# Mutating an antibody Fv against an archaeal Roadblock/LAMTOR2 domain protein

A loop lysine, the second of an adjacent pair, stood out in the binding site on this archaeal Roadblock/LAMTOR2 domain-containing protein. The starting antibody met it with a salt bridge, a hydrogen bond and side-chain packing. The rest of the site spread across loops, helices and a little strand surface.

Target sequence: METKSEKLLSELKKLANVGGIEGSAVVARNGLIIASDLPRDVDERRLGAMSATMMGAVETAAITLNKGTIKRVTAEIEKAILVAMGAGKKAVLVVSASPDANLGMLMVEMEERVKNIMEILGV

Starting Fv: VH: EVQLVQSGAEVKKPGSSVKVSCKASGYTKNDLESSWVRQAPGQGLEWMGVILLDFGTTNYAQKFQGRVTITADESTSTAYMELSSLRSEDTAVYYCARDNEEIELGFGYWGQGTLVTVSS VL: NFMLTQPHSVSESPGKTVTISCTRSSGNILFYPVQWYQQRPGSAPTTVIYEFTKRPSGVPDRFSGSIDSSSNSASLTISGLKTEDEADYYCQSEDLILKVAVFGGGTKLTVL

Here is the predicted structure of the unmutated complex.
């Protein structure tokens, strides 16, 4: 029987099949890594912490603006696109993709992965 | 409703270890984390560490690094905190805390506390 | 490493309003959600506010939370004070680098 860790890694590996995706992680809201499929030169502990912080800050901004709940956060960096999406109340799916990635397809695939991730986490 | 039930009070000698248990009873839908917080007599709350349930990943406050070990047994819904090389200043009430379905960050459920007295 | 600073004690009369501050020593507090806990003597803490302003089910609406970015602080406000509100109150947030929770020093609320 697969562990939850193995099931989550399998879901992250499915993201790798989408063109332009460079890595992904499932992160607890406190920044701890639950599962990752990231390039070895990425400091996953710092990425996890920053991603959780980013989600929390944008959530606070959404509440402050009275504009509903956060759907996703997208950040464009010189050589990457970073997308964070809530996986239930307690986890975040973070994806790093090339600037050339099809953002629409990426977001559709992330939504599907989030559904499965939530089921595995029981959230 | 969920209850966190901790093991009973302990009296320990300096240099020994203590292991406190924390069992979740009732419906524990989707708990992700279990944390440990202590409170010395007349003092404030002090966070000790956390475990990601089902995953085993831990993180500890620097003050306790090397002396604290937090573990969990998913099959019994029980978390454990072991503190070694006890000193008199470790006398405190030790609380376990868990997230709940409503609270995204922070501690939704708290155990009743376990008094650990370290005296010679 | 950062600290959360609270006043040591506050007091106010029944029916009045009290505000307890929680100031973060470093890092922009907006990025690190603040929780508030109430602890009555001899009891375990209970959550009264999470994520700056959110109130758990069962907590009276006279408990509210706020943020002041200019002072890098969060606040717990209790209106319509009742004698049962007499307790210690702790704020809590996280250290991003160490991935640890940090509590404020606590505030003893006396209702006179």
């Amino acid at each position: 029987m697969e562990t939850k860790s193995e099931k989550l890694l399998s879901e992250l590996k499915k993201l790798a099949n989408v063109g332009g995706i460079e890595g992904s992680a499932v992160v607890a809201r406190n920044g701890l890594i639950i599962a990752s499929d990231l390039p070895r030169d990425v400091d996953e502990r710092r990425l996890g912490a920053m991603s959780a912080t980013m989600m929390g800050a944008v959530e606070t901004a959404a509440i402050t603006l009275n504009k509903g709940t956060i759907k996703r956060v997208t950040a464009e960096i010189e050589k990457a696109i970073l997308v964070a999406m809530g996986a239930g109340k307690k986890a975040v799916l973070v994806v790093s993709a090339s600037p050339d990635a099809n953002l629409g397809m990426l977001m559709v695939e992330m939504e599907e992965r989030v559904k499965n991730i939530m089921e595995i986490l029981g959230v | 409703e969920v209850q966190l039930v901790q093991s009973g009070a302990e009296v320990k000698k300096p240099g020994s270890s203590v292991k406190v248990s924390c069992k979740a009873s009732g419906y524990t839908k989707n708990d992700l984390e279990s944390s440990w917080v202590r409170q010395a007599p007349g003092q404030g709350l002090e966070w000790m560490g956390v475990i990601l349930l089902d995953f085993g990943t831990t993180n500890y406050a620097q003050k306790f690094q090397g002396r604290v070990t937090i573990t969990a047994d998913e099959s019994t819904s029980t978390a454990y905190m072991e503190l070694s090389s006890l000193r008199s200043e470790d006398t405190a009430v030790y609380y376990c805390a868990r997230d709940n379905e409503e609270i995204e960050l922070g501690f939704g459920y708290w155990g009743q506390g376990t008094l650990v007295t370290v005296s010679s | 490493n950062f600290m959360l600073t609270q006043p040591h004690s506050v007091s106010e009369s029944p029916g009045k309003t009290v505000t307890i501050s929680c100031t973060r020593s470093s890092g922009n507090i907006l990025f690190y959600p603040v929780q508030w806990y109430q602890q009555r003597p001899g009891s375990a803490p209970t959550t009264v506010i999470y994520e700056f302003t959110k109130r758990p089910s069962g907590v009276p609406d006279r408990f509210s939370g706020s943020i002041d970015s200019s002072s890098n602080s969060a606040s717990l406000t209790i209106s319509g004070l009742k004698t049962e509100d007499e307790a210690d109150y702790y704020c809590q947030s996280e250290d991003l680098i160490l991935k640890v929770a940090v509590f404020g020093g606590g505030t003893k609320l006396t209702v006179l």

All structures and outcomes here were predicted by a model, and none was measured. Antibody residues are marked heavy or light, and unmarked residues belong to the target. Numbering is sequential along each chain. Each candidate was built on and compared with the incumbent, the best design up to that point.

## Heavy F55→Y and heavy D99→N

Heavy F55 nestled among K4, S5, L8, I34 and L121, while heavy D99 formed the salt bridge to that loop lysine, K90. The candidate was a far poorer predicted binder, and the model could not place it reliably. A hydroxyl in a largely nonpolar patch and the loss of a charge pair were both plausible causes.

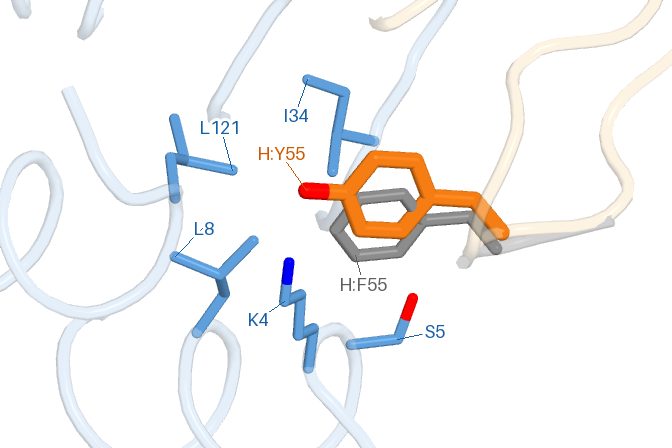
Heavy F55→Y is shown with the old side chain gray, the new one orange, and target K4, S5, L8, I34 and L121 blue. In every panel, a dashed line is a polar contact in that particular model; the text counts only contacts that most of the models share.

## Heavy L32→D and light F31→V

Heavy L32 rested against I34 and K90, and light F31 against T53 and A57. By the model, the mutated Fv was much less likely to bind. No dependable structure emerged, but a carboxylate beside the nonpolar I34 was a reasonable suspect.

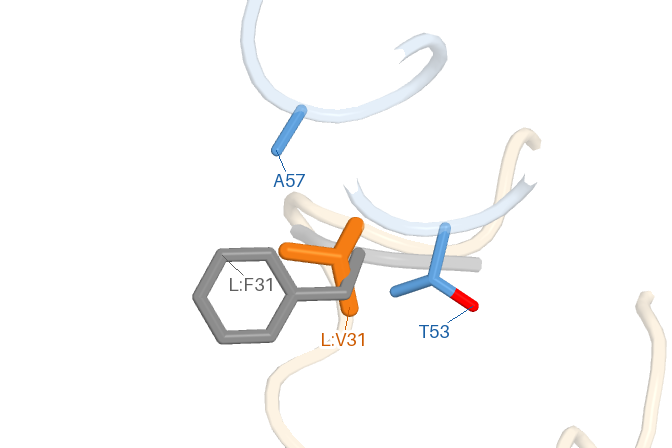
Light F31→V is shown with target T53 and A57.

## Light I97→S and light K99→Q

Light I97 had no lasting contact. Light K99 touched G31 and L32 and hydrogen-bonded to the R45 backbone, close to that arginine's positive charge. This candidate was superior by the score and became the incumbent.

Light Q99 lay against L32 and R45 and hydrogen-bonded to R45 and the G31 backbone. Light L98 gained a backbone hydrogen bond to R45, while light S97 made no steady contact. Relief of charge repulsion probably helped.

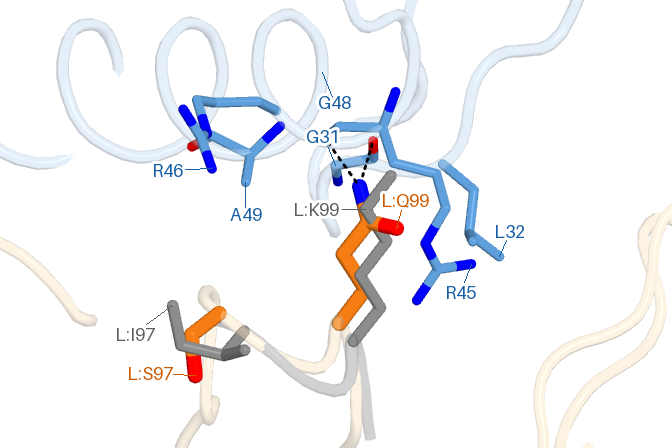
Light K99→Q and light I97→S appear with target G31, L32, R45, R46, G48 and A49.

## Heavy F55→Y and heavy D99→Y

Tyrosines replaced both the phenylalanine beside L8 and I34 and the aspartate paired with K90. The result was a poorer predicted binder.

Heavy Y55 kept K4, L8 and I34 but lost S5 and L121, and heavy Y99 touched K90 without a salt bridge. The heavy N100 hydrogen bond to K90 also disappeared. Since these positions again changed together, their costs could not be separated.

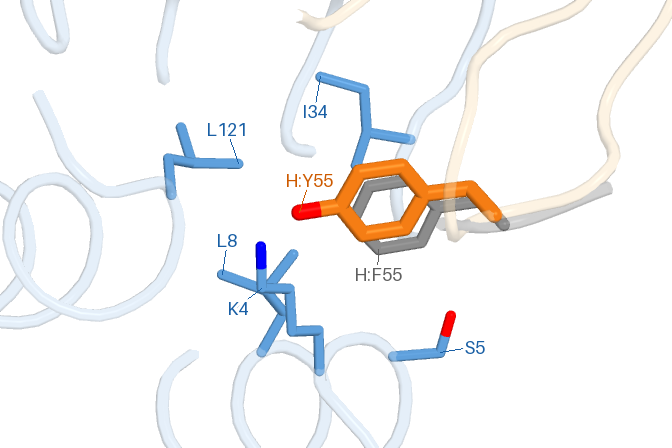
Heavy F55→Y is drawn among target K4, S5, L8, I34 and L121.

## Heavy L32→T and heavy E101→D

Heavy L32 contacted I34 and K90, whereas heavy E101 only grazed K89 and K90. By the score, this pair proved inferior.

Heavy D101 grazed the same lysines, but heavy T32 had no stable contact. Lost leucine packing seemed the likelier cause.

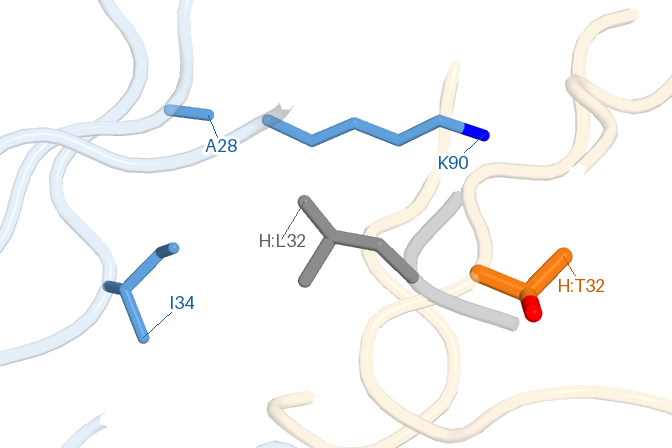
Heavy L32→T is shown with target A28, I34 and K90.

## Light F52→Y and light Q99→K

Light F52 leaned on T60, and light Q99 held its hydrogen bonds to G31 and R45. The model rated this candidate less likely to bind.

Light Y52 only brushed T60. Light K99 put positive charge back beside R45, and the hydrogen bonds from both light 98 and light 99 were lost. That supported a preference for glutamine here.

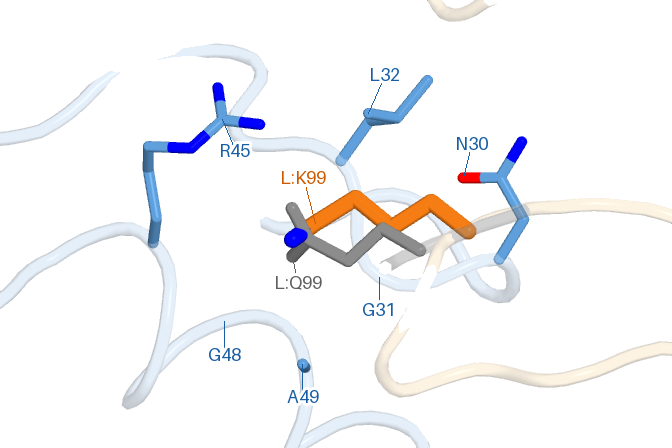
Light Q99→K appears with target N30, G31, L32, R45, G48 and A49.

## Heavy L52→H and light T53→K

Heavy L52 covered the target's L32 and I34, while light T53 scarcely reached I63. The candidate was far inferior by the score and gave no trustworthy pose. Polar histidine may have suited those two aliphatic residues badly, though the added lysine could also have contributed.

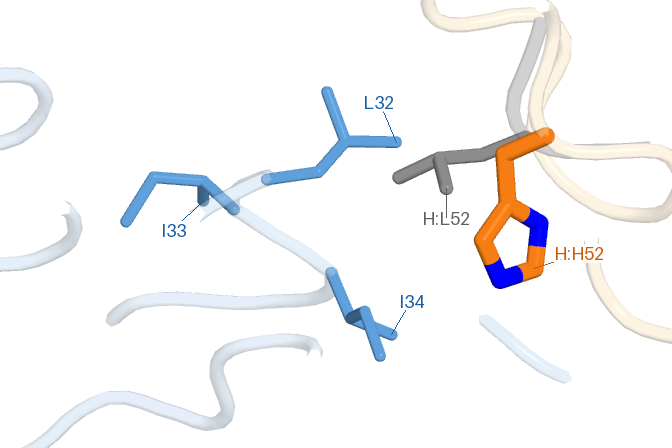
Heavy L52→H is drawn with target L32, I33 and I34.

## Light F31→S and light E51→Y

Light F31 lay on T53 and A57, and light E51 sat near the like charge of E59. Together the mutations gave a better predicted binder, which took over as incumbent.

Light Y51 hydrogen-bonded to E59 and packed against E59 and I63. Light S31 hardly touched T53, and light L30 lost a backbone hydrogen bond to T60. The new tyrosine contacts may have offset those losses, or the smaller serine may have helped in itself.

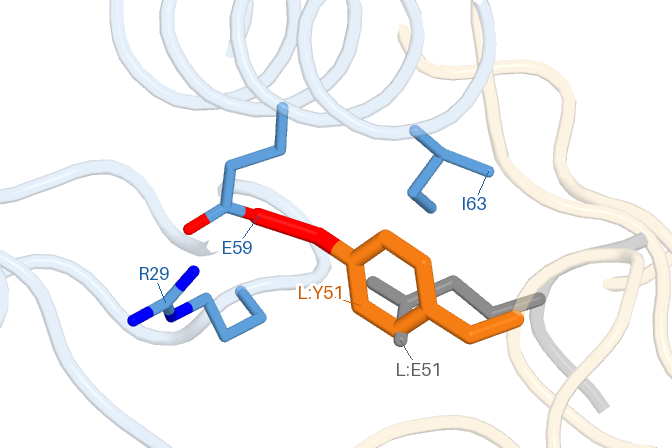
Light E51→Y is shown with target R29, E59 and I63.

## Light Y32→A and light Y51→E

Light Y32 skimmed R29 and N30, while light Y51 engaged E59 and I63. This candidate was more likely to bind, by the model, and both mutations were kept.

Light A32 had no steady contact, and the restored light E51 now formed a salt bridge with K89. Heavy T57 gained contacts with L32 and the I33 backbone, and heavy I103 a backbone hydrogen bond to K90. Removing the ring at light 32 perhaps let the Fv settle differently, giving the glutamate a more suitable neighbor.

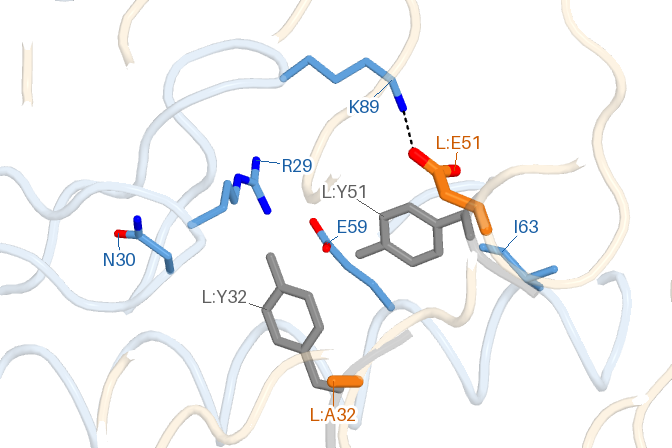
Light Y51→E and light Y32→A appear with target R29, N30, E59, I63 and K89.

## Heavy N59→Y and heavy L105→F

Heavy N59 touched L32 and hydrogen-bonded to R45, and heavy L105 sat against R29 and N30. The aromatic pair came out inferior by the score.

Heavy Y59 contacted L32 and R45 and hydrogen-bonded to the I33 backbone, while heavy F105 kept the leucine's partners. However, heavy T57 lost L32 and light E51 lost its salt bridge, suggesting that the extra bulk disturbed other contacts.

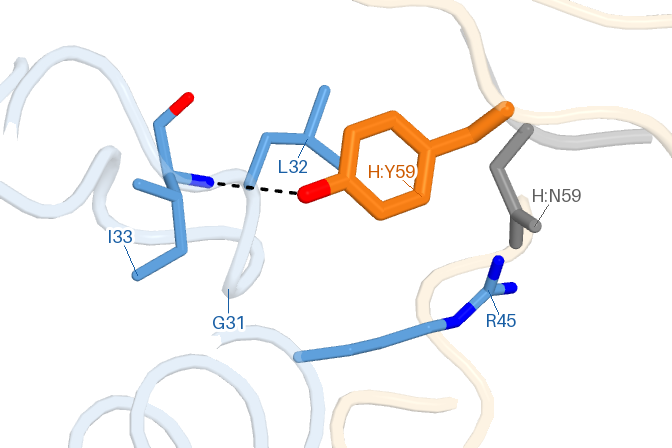
Heavy N59→Y is drawn with target G31, L32, I33 and R45.

## Heavy L32→E and light L96→S

Heavy L32 packed against I34 and K90, and light L96 against N30, A52 and T53. Replacing both made a much poorer predicted binder.

Heavy E32 merely grazed K90 and L121. Light S96 kept N30 and hydrogen-bonded to T53 but lost A52. The backbone hydrogen bonds from heavy N100 and heavy I103 to K90 also vanished. Polar side chains apparently could not stand in for the leucines' packing.

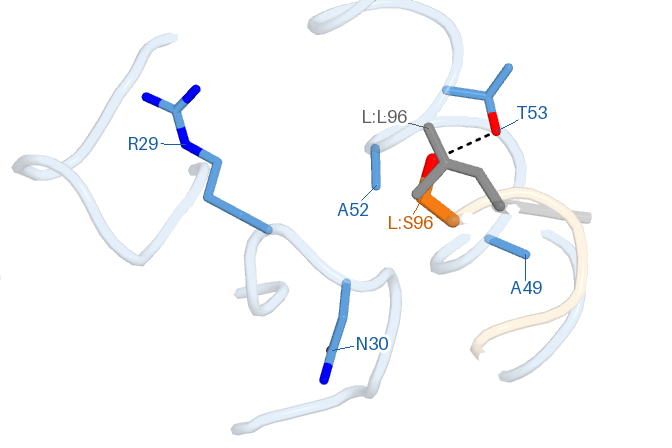
Light L96→S is shown with target R29, N30, A49, A52 and T53.

## Heavy D31→Q and light F52→Y

Heavy D31 had no persistent partner, and light F52 rested on T60. By the score this candidate was superior, so it became the incumbent.

Neither new side chain made steady contact, and heavy N59 lost its hydrogen bond to R45. The contacts did not explain the gain.

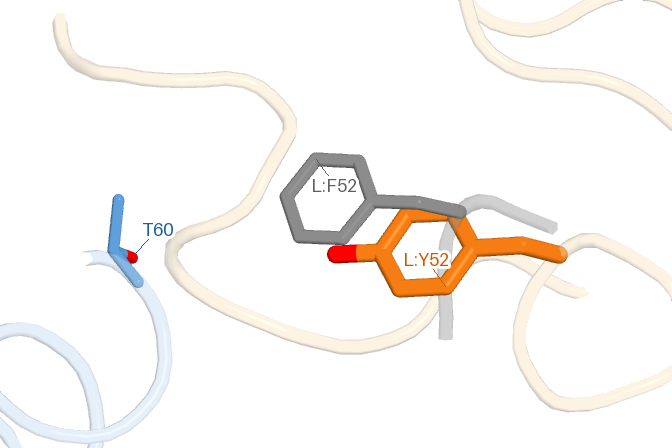
Light F52→Y appears with target T60.

## Light L96→I and light S97→T

Light L96 spanned N30, A52 and T53, while light S97 brushed A49 and T53. The model found the resulting Fv less likely to bind.

Light I96 retained only A52, and light T97 reached M50. Heavy E104 lost a salt bridge to R29, and heavy I103 its hydrogen bond to K90. Branching close to the backbone may have altered how this CDR-L3 loop fitted.

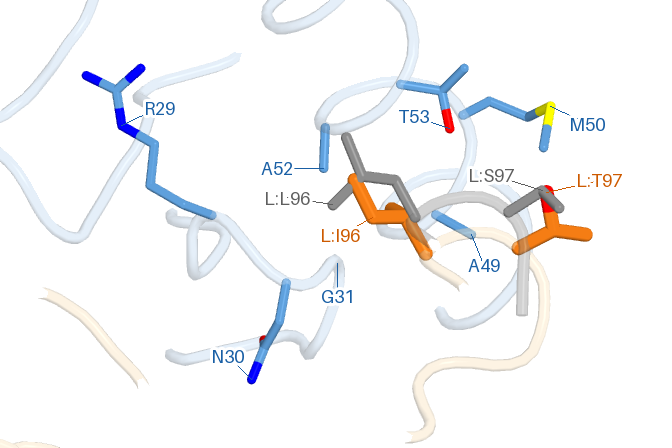
Light L96→I and light S97→T are drawn with target R29, N30, G31, A49, M50, A52 and T53.

## Heavy L52→Q and heavy N100→K

Heavy L52 lay across the target's L32 and I34, and heavy N100 made a backbone hydrogen bond to K90. This was a poorer predicted binder than the incumbent.

Heavy K100 preserved that bond. Heavy Q52 touched I34 and hydrogen-bonded to the L32 backbone, but the heavy E104 salt bridge to R29 was lost. Reduced nonpolar packing or added positive charge near K90 could have been responsible.

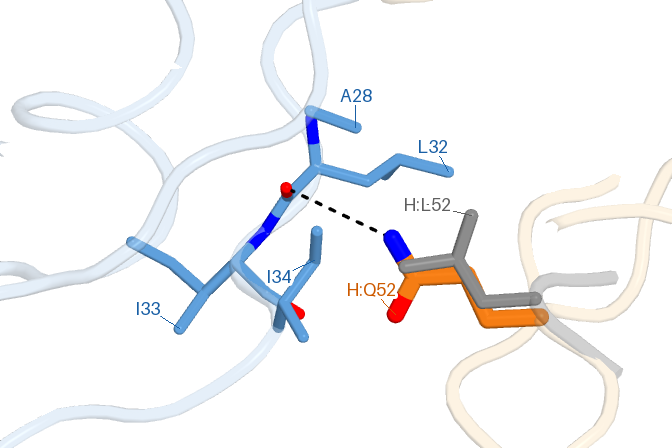
Heavy L52→Q is shown with target A28, L32, I33 and I34.

## Heavy D54→S and light L96→I

Heavy D54 formed a salt bridge with K4, and light L96 contacted N30, A52 and T53. The score marked this candidate as inferior.

Heavy S54 touched K4 without pairing its charge, and light I96 lay on A49 and A52. The heavy I103 hydrogen bond and heavy E104 salt bridge disappeared, as in the other light I96 candidate, so the isoleucine probably shared the blame.

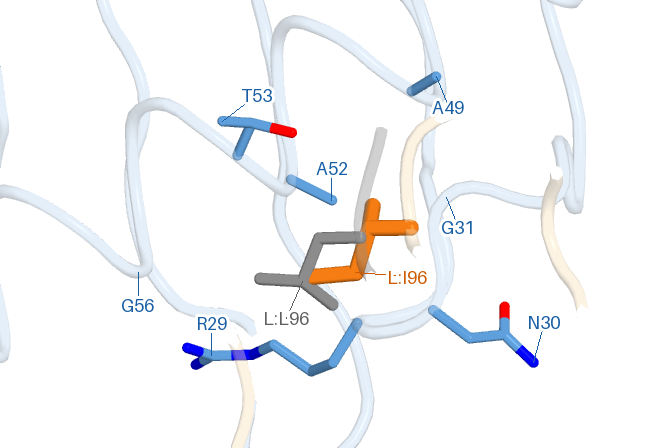
Light L96→I appears with target R29, N30, G31, A49, A52, T53 and G56.

## Heavy L105→D and light S31→Y

Heavy L105 pressed against R29 and N30, and light S31 by then had a backbone hydrogen bond to T60. With both mutated, binding was less likely, by the model.

Heavy D105 found no stable partner, and light Y31 only skimmed G56 and A57. Heavy E104 lost R29 and heavy I103 lost K90. Both mutations gave up contacts, so either may have hurt.

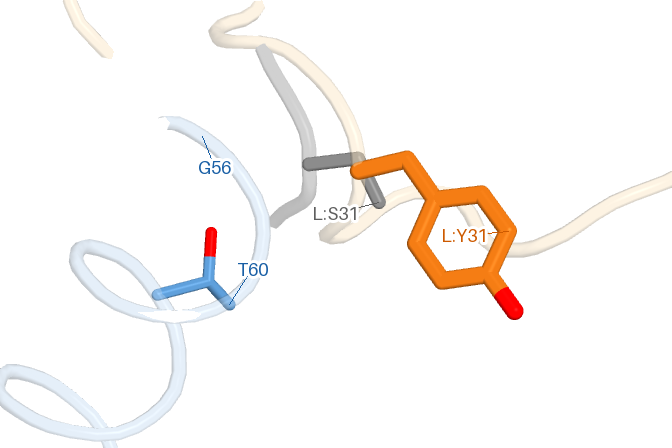
Light S31→Y is drawn with target G56 and T60.

## The resulting design

The overall best was the candidate that added heavy D31→Q and light F52→Y. It also carried light F31→S, Y32→A, I97→S and K99→Q, and was a far better predicted binder than the start.

Final Fv: VH: EVQLVQSGAEVKKPGSSVKVSCKASGYTKNQLESSWVRQAPGQGLEWMGVILLDFGTTNYAQKFQGRVTITADESTSTAYMELSSLRSEDTAVYYCARDNEEIELGFGYWGQGTLVTVSS VL: NFMLTQPHSVSESPGKTVTISCTRSSGNILSAPVQWYQQRPGSAPTTVIYEYTKRPSGVPDRFSGSIDSSSNSASLTISGLKTEDEADYYCQSEDLSLQVAVFGGGTKLTVL

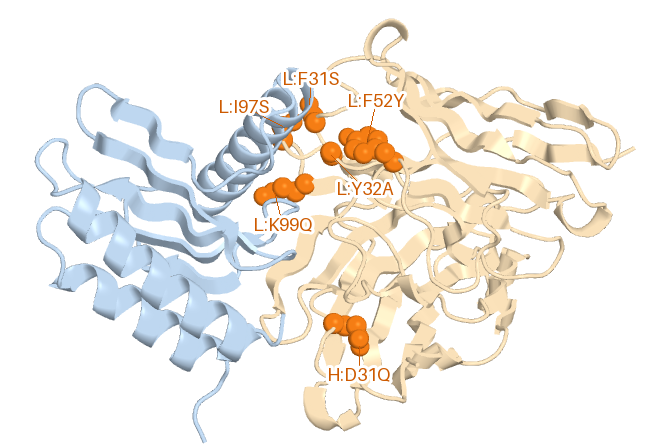
The whole final complex shows the target in pale blue and the Fv in pale orange, with side chains that differ from the start as orange spheres.

## What the predictions favored

The predictions favored nonpolar packing around I34, supplied by heavy L32, L52 and F55. They also favored leucine at heavy 105, against R29 and N30, and at light 96, against N30, A52 and T53. Acidic residues met the basic ones: heavy D54 paired with K4, heavy D99 with K90, heavy E104 with R29 and light E51 with K89. Neutral glutamine at light 99 and small side chains at light 31 and 32 completed the preferred pattern.

Because mutations came in pairs, each single-position preference remained an inference. With that caveat, the predictions argued against polar replacements at the nonpolar positions, removing the acids facing K4 and K90, and placing lysine beside R45. They also disfavored isoleucine at light 96 and paired aromatics at heavy 59 and 105.